Researcher: The target is a bacterial phage-related protein, possibly a single domain of it. Its site is mostly helical, with adjoining strands and loops, and the binder is an antibody Fv.

Target: MEQHRKRLYWEGSAKKDFKEFPIDVQKDMGVALFVVQLGGLPDSAKPWKGLGSGVHELVEDHRGDTFRAVYTVRLGDAVHVLHAFQKKSKSGAATPQPDVELIEKRLKAVLARHGAGRRTQ

Starting design: VH: QVQLVQSGAEVKKPGASVKVSCKASGYTLTDLAIHWVRQAPGQGLEWMGWIDEARGKTNYAQKVQGRVTMTADTSTSTAYMDLRSLRSDDTAVYYCAREPDTGDFDVWGQGTTVTVSS VL: DIVMTQTPLSLSVTPGQPASISCKSSQSLLDYIGEIDLYWYLQKPGQPPQLLIYEASRRASGVPDRFSGSGSGTDFTLKISRVEAEDVGIYYCMQDVESPDTFGQGTKVEIK

Folding the sequences together gives this model.
């Protein structure tokens, strides 16, 4: 039985940003994203609060730094990775405002394209 | 429908600077990264770098690091590549291109010829 | 930097016959998401490059099905099942598995 696998889309420079992560982080997140494509919720995923249902972040710790990839599954048969970024070990708990604003902007753009019926290919 | 239209040809002397523009129509620049690629006469393609218009984040090839600045003006949907301290081996056709994406079509500008000669 | 090596550098083909272009990378192009970051471009005479193939084997929108890509790891092939006059130009492979993006030297395809 063939499992249905959602298409994975990367917004803006998100894939380029992801590729700057340590290799071990890329490997762990790659496995997690594959689980998301199969409709699952990987162990490293947490809800991303404040942007509605279906927005999650993958969280991976590596040598005292935290790496995050924010994605949404709200839209049809697709996974959209909105942003990939690092949080330094000495930082406070809050996500930096520029990263929050970018995630919001990219989500709005994805929703606008899907509502217009343009982004499905 | 989607187009990238570049500024016209330039002739420069060594040591000068050139700024090439790349205007997008049919979509918003902030949706995708813009790459710059050049091609010297009779030669292959050489990647120069990219800019993420949403953040102004850039990544430059080491060969041009320190001499190039890539910028964007989202209000006019125009990306720019400024190359300084020109040398004769910078003579090339310069292309802007959208980053390929599994959901989007590939789009390249028509190219801008820059000639650097004394 | 990842070195991309194409063979042959030039190919002269009788119309309607197949063509095959090899691209070899100095290291694996498989990324850690499980995607192969290998692209094929065609630059027709007097035109900018245009994307033919992404992810080693997926045709870009509007690309005829006579173009096919294959390969994995470090060895990749572009095939044209029946070369037509409009297929004349220079074919480049490109990788973006790591920065900087790099291209092969190009393969010039001509009709003889």
């Amino acid at each position: 039985m063939e499992q249905h696998r959602k298409r994975l889309y990367w917004e803006g420079s998100a894939k380029k940003d992801f590729k700057e992560f340590p290799i071990d982080v890329q490997k762990d997140m790659g496995v997690a994203l594959f689980v998301v494509q199969l409709g699952g919720l990987p162990d490293s995923a947490k809800p991303w609060k404040g942007l509605g249902s279906g927005v999650h972040e993958l969280v991976e710790d590596h040598r005292g730094d935290t790496f995050r990839a924010v994605y949404t599954v709200r839209l049809g048969d697709a996974v959209h990775v909105l942003h990939a970024f690092q949080k330094k070990s000495k930082s406070g708990a809050a996500t930096p405002q520029p990263d929050v604003e970018l995630i919001e902007k990219r989500l709005k753009a994805v929703l606008a394209r899907h509502g217009a019926g343009r982004r499905t290919q | 429908q989607v187009q990238l239209v570049q500024s016209g040809a330039e002739v420069k002397k060594p040591g000068a600077s050139v700024k090439v523009s790349c205007k997008a129509s049919g979509y918003t620049l902030t949706d995708l990264a813009i790459h710059w690629v050049r091609q010297a006469p009779g030669q292959g393609l050489e990647w120069m770098g990219w800019i993420d218009e949403a953040r102004g984040k850039t990544n430059y090839a080491q060969k041009v690091q320190g001499r190039v600045t890539m910028t964007a003006d989202t209000s006019t949907s125009t990306a720019y590549m400024d190359l300084r301290s020109l040398r004769s081996d910078d003579t090339a056709v310069y292309y802007c291109a959208r980053e390929p994406d599994t959901g989007d079509f590939d789009v390249w500008g028509q190219g801008t010829t820059v000639t650097v000669s004394s | 930097d990842i070195v991309m090596t194409q063979t042959p550098l030039s190919l002269s083909v009788t119309p309607g016959q197949p063509a095959s272009i090899s691209c070899k990378s100095s290291q694996s192009l498989l990324d850690y998401i499980g995607e192969i970051d290998l692209y094929w471009y065609l630059q027709k005479p007097g035109q900018p490059p245009q994307l033919l193939i992404y992810e080693a084997s997926r045709r870009a929108s509007g690309v005829p099905d006579r173009f096919s890509g294959s390969g994995s790891g470090t060895d990749f092939t572009l095939k044209i099942s029946r070369v037509e006059a409009e297929d004349v130009g220079i074919y480049y492979c490109m990788q973006d598995v790591e920065s900087p993006d790099t291209f092969g030297q190009g393969t010039k395809v001509e009709i003889k």

Modeller: All structures and changes in binding here are predictions, not measurements. H: and L: mark the binder's heavy and light chains, unprefixed residues are the target's, and numbering runs sequentially along each chain. Initially, light-chain carboxylates pair with Lys15, Lys16 and Lys19, L:Ile33 rests against Trp10 and Phe18, and basic heavy-chain residues meet Asp17 and Glu20.

Researcher: Each trial is compared with the working design, the best so far. What do H:p.Lys57Asn and H:p.Asp101Thr do?

Modeller: They are expected to make little difference, so neither is kept. H:Lys57's salt bridges to Asp17 and Glu20 and H:Asp101's to Arg119 give way to glancing contacts. Those bridges may contribute little overall.

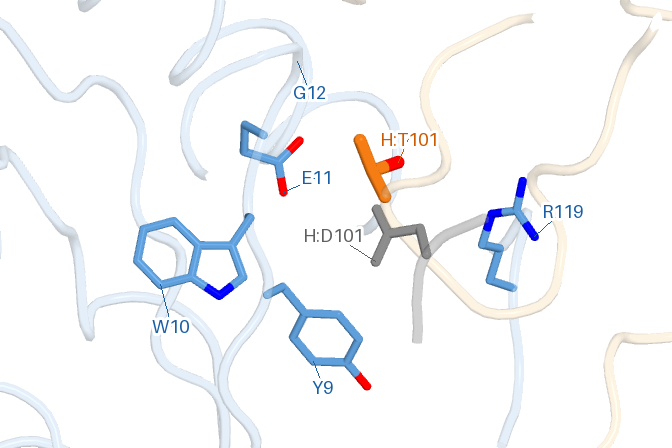
H:p.Asp101Thr near Tyr9, Trp10 and Arg119, with the old side chain gray, the new one orange and target residues blue. The close-ups each come from a single predicted structure, whose polar contacts are dashed; the description keeps to bonds found in a majority of the models.

Researcher: What about L:p.Ile33Trp with L:p.Glu35Tyr?

Modeller: That pair is expected to hurt greatly. The original residues supply nonpolar contact with Trp10 and Phe18 and a salt bridge to Lys15. The variant cannot be placed reliably, so crowding by the larger rings is only a possibility.

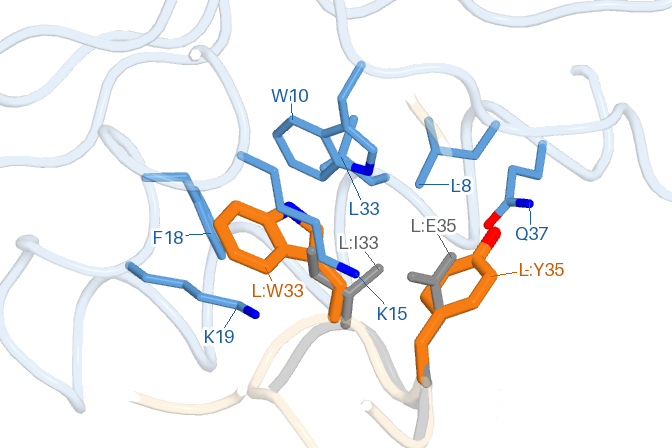
L:p.Ile33Trp and L:p.Glu35Tyr overlaid on the earlier pose, beside Trp10, Lys15 and Phe18.

Researcher: And L:p.Tyr32Ile with L:p.Asp96Met?

Modeller: These are also expected to hurt badly. L:Tyr32 lies against Ile23, Gln26 and Lys27, while L:Asp96 pairs with Lys16 and Lys19. The new arrangement is uncertain, but isoleucine lacks the ring's broad face and methionine cannot form salt bridges.

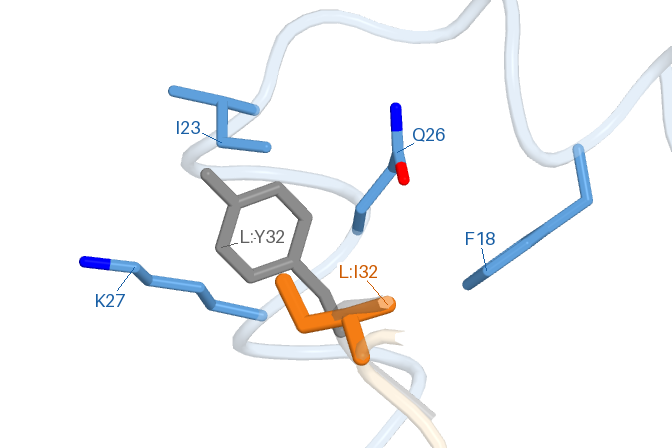
L:p.Tyr32Ile beside Ile23, Gln26 and Lys27.

Researcher: Suppose L:p.Tyr32Ile comes with L:p.Asp96Asn instead?

Modeller: It is still expected to hurt greatly, again without a dependable structure. Asparagine preserves aspartate's shape but not its charge. Both trials remove the tyrosine too, so the lost ring, the lost charge or both could be responsible.

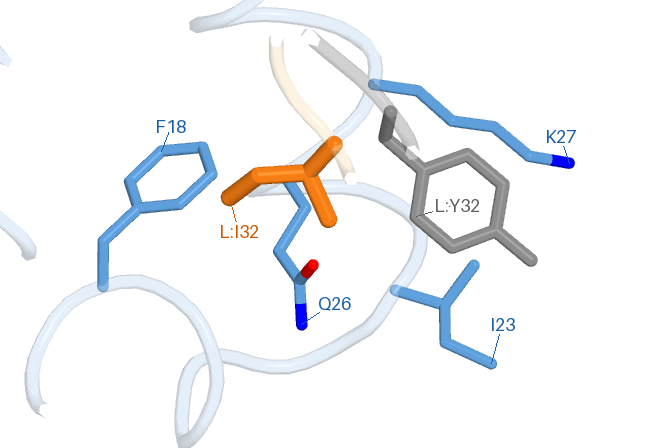
L:p.Tyr32Ile superimposed on the earlier pose, near Ile23, Gln26 and Lys27.

Researcher: How do H:p.Asp101Trp and L:p.Ile33Val fare?

Modeller: They are expected to help greatly, and both enter the working design. H:Trp101 leans on Arg113, replacing the salt bridge to Arg119. The smaller L:Val33 retains Trp10 and Phe18 and adds Leu8. It may fit that nonpolar patch better, though neither substitution is tested alone.

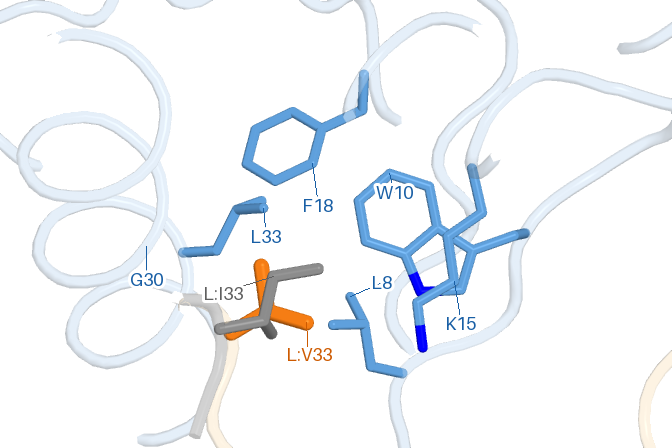
L:p.Ile33Val among Leu8, Trp10 and Phe18.

Researcher: What follows from H:p.Asp52Ser and L:p.Asp37Glu?

Modeller: Together they are expected to hurt. H:Ser52 keeps the hydrogen bond to Ser13 and removes a negative charge near Asp17. However, L:Glu37 bridges only to Lys15, whereas aspartate also engages Lys19. The shorter side chain may sit better between those lysines.

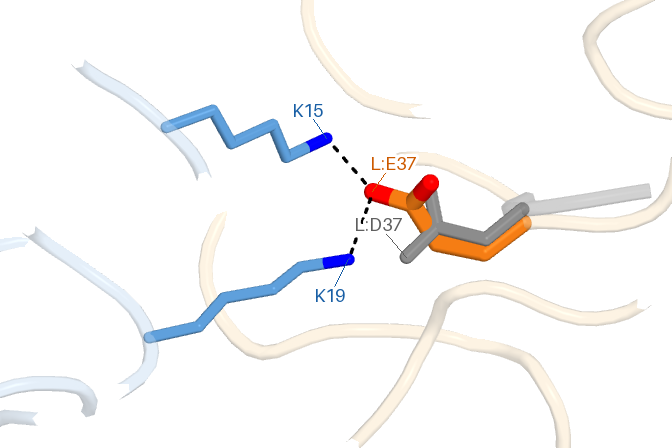
L:p.Asp37Glu with Lys15 and Lys19.

Researcher: What about L:p.Val33Tyr with L:p.Glu35Trp?

Modeller: This combination is expected to hurt severely. It replaces the valine on the nonpolar patch and the glutamate paired with Lys15, and no trustworthy placement emerges. As with the earlier aromatic pair, excess bulk or lost charge could explain it.

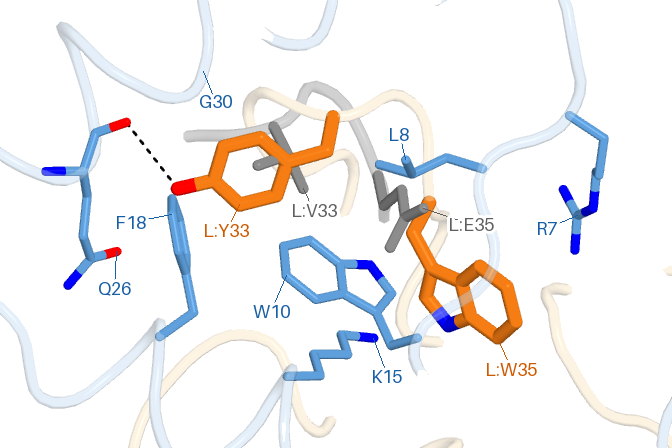
L:p.Val33Tyr and L:p.Glu35Trp near Leu8, Trp10, Lys15 and Phe18.

Researcher: And H:p.Trp101Glu with L:p.Asp31Tyr?

Modeller: Those are expected to hurt. H:Glu101 leaves Arg113 for Tyr9 and a backbone hydrogen bond with Trp10, but approaches Glu11, which may repel it. L:Tyr31 trades the Lys15 salt bridge for contact with Phe18 and Lys19 and a hydrogen bond to Gln26. Meanwhile, L:Val33 shifts from Phe18 toward the target's Leu33 and Gln37.

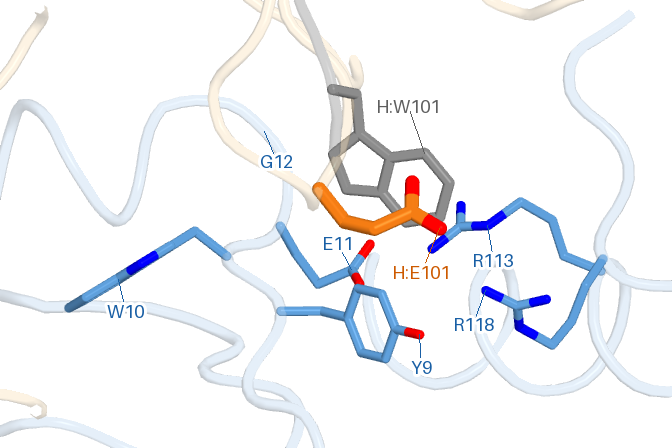
H:p.Trp101Glu with Tyr9, Trp10, Glu11 and Arg113.

Researcher: What happens with L:p.Asp31Asn and L:p.Asp101Glu?

Modeller: The pair is expected to hurt. L:Asn31 only grazes Lys15, losing the salt bridge. L:Glu101 still pairs with Lys16, but H:Glu99 loses contact with that lysine, suggesting that conservative substitutions can disturb their surroundings.

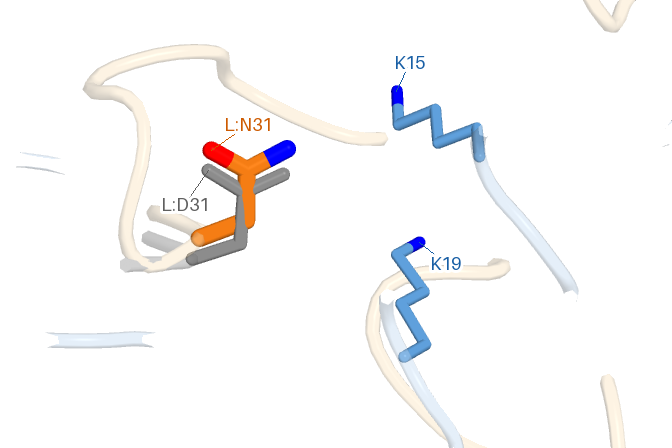
L:p.Asp31Asn beside Lys15 and Lys19.

Researcher: How about H:p.Thr30Trp with L:p.Val33Phe?

Modeller: They are expected to hurt greatly. H:Trp30 exchanges a hydrogen bond to Lys105 for packing against Leu102, Lys105 and Arg106. L:Phe33 keeps valine's partners and adds Gly30 and Leu33. These broader contacts do not explain the result, although it echoes the other aromatic replacements at L:33.

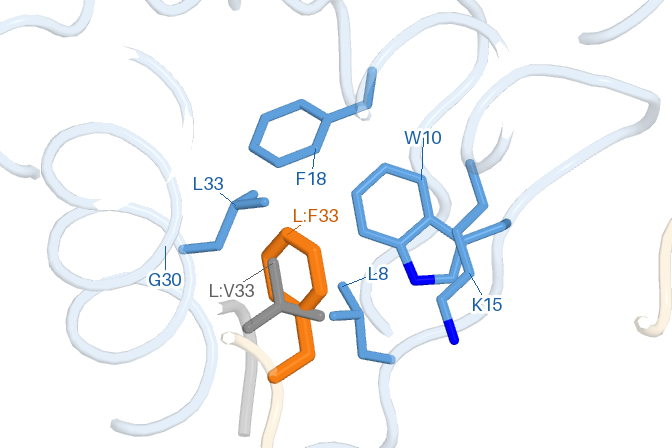
L:p.Val33Phe among Leu8, Trp10, Phe18, Gly30 and Leu33.

Researcher: What do H:p.Glu53Pro and H:p.Trp101Gly do?

Modeller: They are expected to help, and both are carried forward. Neither residue at H:53 holds a lasting target contact, and H:Gly101 gives up Arg113, merely brushing Trp10, Gly12 and Lys15. H:Asp52 no longer sits near the like-charged Asp17. Proline restricts a backbone and glycine frees it, so loop shape may matter here.

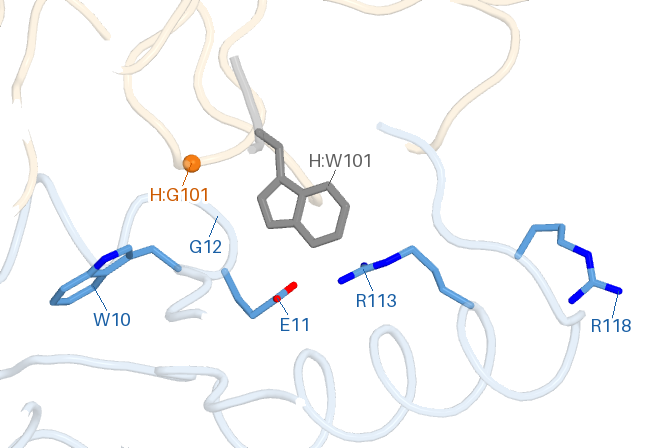
H:p.Trp101Gly near Trp10, Gly12 and Arg113.

Researcher: And H:p.Leu32His with H:p.Pro100Ser?

Modeller: This pair is expected to help and joins the working design. H:His32 skims Gly12, where leucine has no stable contact, and H:Ser100 touches Trp10 as lightly as proline does. The benefit may be indirect: H:Gly101 gains a backbone-to-backbone hydrogen bond with Trp10, H:Thr102 meets Tyr9, and H:Ala33 meets Ser13. That comes despite lost salt bridges from L:Asp31 and L:Glu35 to Lys15, and from L:Asp96 to Lys19.

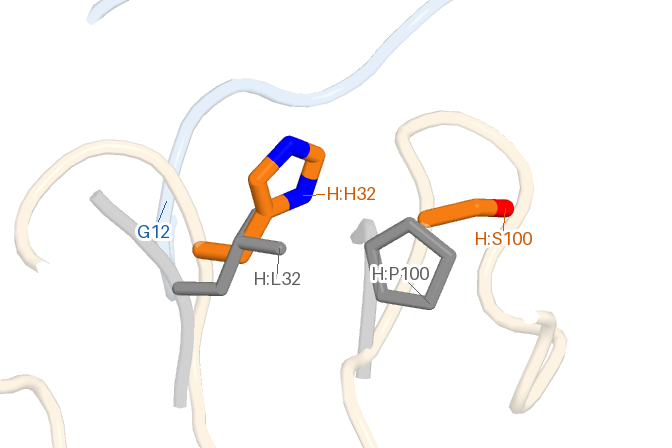
H:p.Leu32His and H:p.Pro100Ser with Gly12.

Researcher: What about H:p.Glu99Asp and L:p.Asp31Gln?

Modeller: In combination they are expected to hurt. H:Asp99 turns packing against Lys16 into a salt bridge, while L:Gln31 loses aspartate's current bridge to Lys19. The Trp10 backbone bond and Tyr9 packing also disappear, which may outweigh the gain.

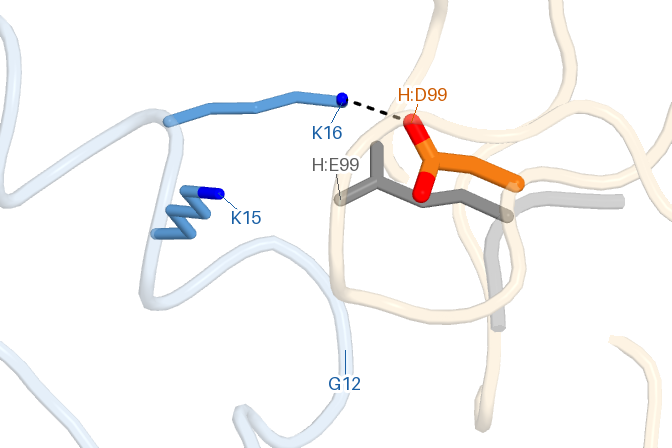
H:p.Glu99Asp beside Gly12, Lys15 and Lys16.

Researcher: How do L:p.Asp31Phe and L:p.Tyr54Phe compare?

Modeller: No real change is expected, and the working design stays. L:Phe31 replaces the Lys19 salt bridge with packing against Trp10, Lys15, Phe18 and Lys19, perhaps an even trade. L:Tyr32 moves toward Leu8, Gly30 and Gln37. Either ring at framework position L:54 scarcely reaches Arg7.

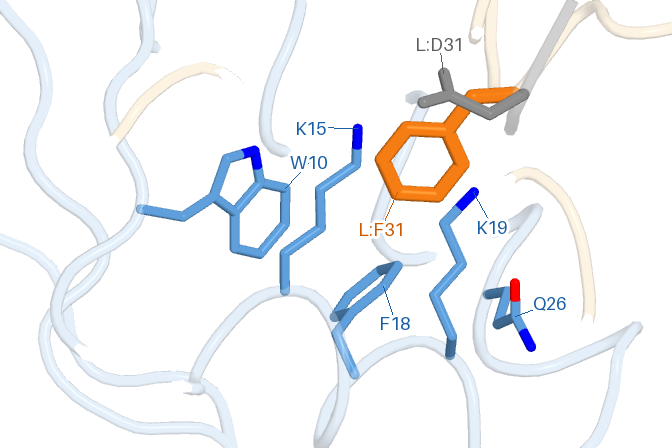
L:p.Asp31Phe among Trp10, Lys15, Phe18 and Lys19.

Researcher: And H:p.His35Asn with H:p.Ala54Glu?

Modeller: Predicted binding stays about level, so neither is adopted. H:Glu54 packs against Leu102, which alanine only grazes, and bridges to Lys105. H:Thr30 loses its hydrogen bond to that lysine, possibly cancelling the gain. H:35 remains marginal to Lys16, which gains a salt bridge from H:Glu99 and loses that from L:Asp96.

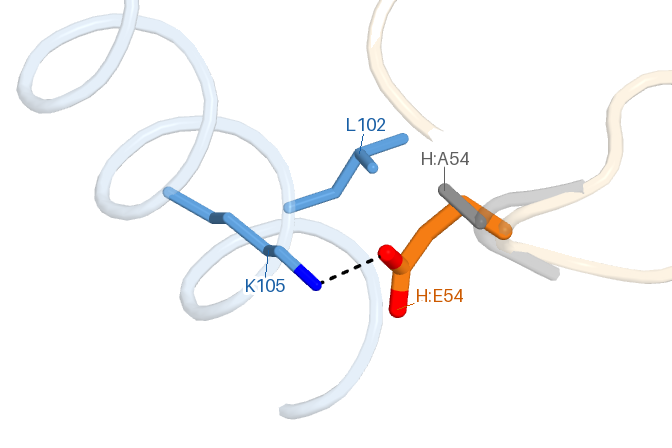
H:p.Ala54Glu with Leu102 and Lys105.

Researcher: What do H:p.Arg55Thr and H:p.Asn59Gln do?

Modeller: They are expected to be roughly neutral and are not kept. H:Thr55 retains Leu102 but loses arginine's bonds to Ser13 and Asp17. Removing a positive charge near Arg106 may compensate. Either amide at H:59 only brushes Glu20.

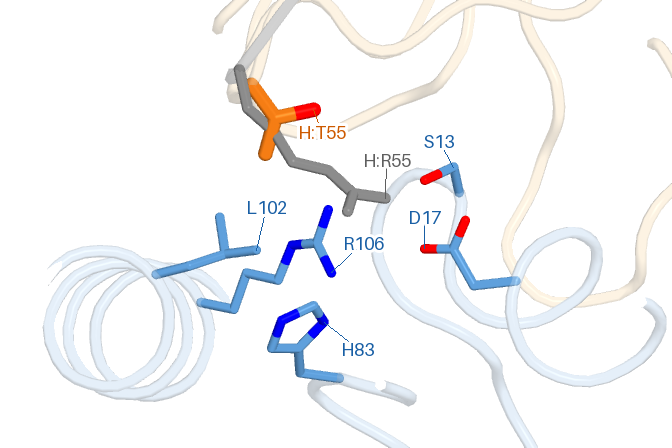
H:p.Arg55Thr near Ser13, Asp17, Leu102 and Arg106.

Researcher: Which design comes out best overall?

Modeller: The one carrying H:p.Leu32His, H:p.Glu53Pro, H:p.Pro100Ser, H:p.Asp101Gly and L:p.Ile33Val. It is predicted to bind far better than the start, with a confidently modelled interface.

Final design: VH: QVQLVQSGAEVKKPGASVKVSCKASGYTLTDHAIHWVRQAPGQGLEWMGWIDPARGKTNYAQKVQGRVTMTADTSTSTAYMDLRSLRSDDTAVYYCARESGTGDFDVWGQGTTVTVSS VL: DIVMTQTPLSLSVTPGQPASISCKSSQSLLDYVGEIDLYWYLQKPGQPPQLLIYEASRRASGVPDRFSGSGSGTDFTLKISRVEAEDVGIYYCMQDVESPDTFGQGTKVEIK

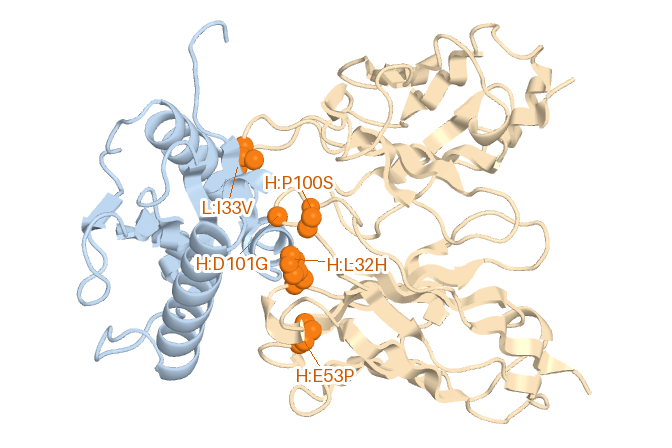
The whole final complex, with the target pale blue, the binder pale orange and side chains that differ from the start as orange spheres.

Researcher: What does this target want from a binder?

Modeller: The predictions favor short carboxylates facing Lys15, Lys16 and Lys19, supplied by L:Asp37, L:Asp96 and L:Asp101. They also favor L:Tyr32 along the helix bearing Ile23, Gln26 and Lys27, and compact L:Val33 against Leu8, Trp10 and Phe18. In the heavy chain, small H:Ser100 and H:Gly101, alongside H:His32 and H:Pro53, appear to let the backbone pair with the target's strand at Trp10. The salt bridges of H:Arg55 and H:Lys57 seem replaceable, and L:31 accepts aspartate or phenylalanine.

Because the substitutions come in pairs, individual preferences remain inferences. With that caution, the predictions favor avoiding aromatic bulk at L:33 and L:35, a longer acid at L:37, glutamate at H:101 near Glu11, and the joint loss of L:Tyr32 and L:Asp96.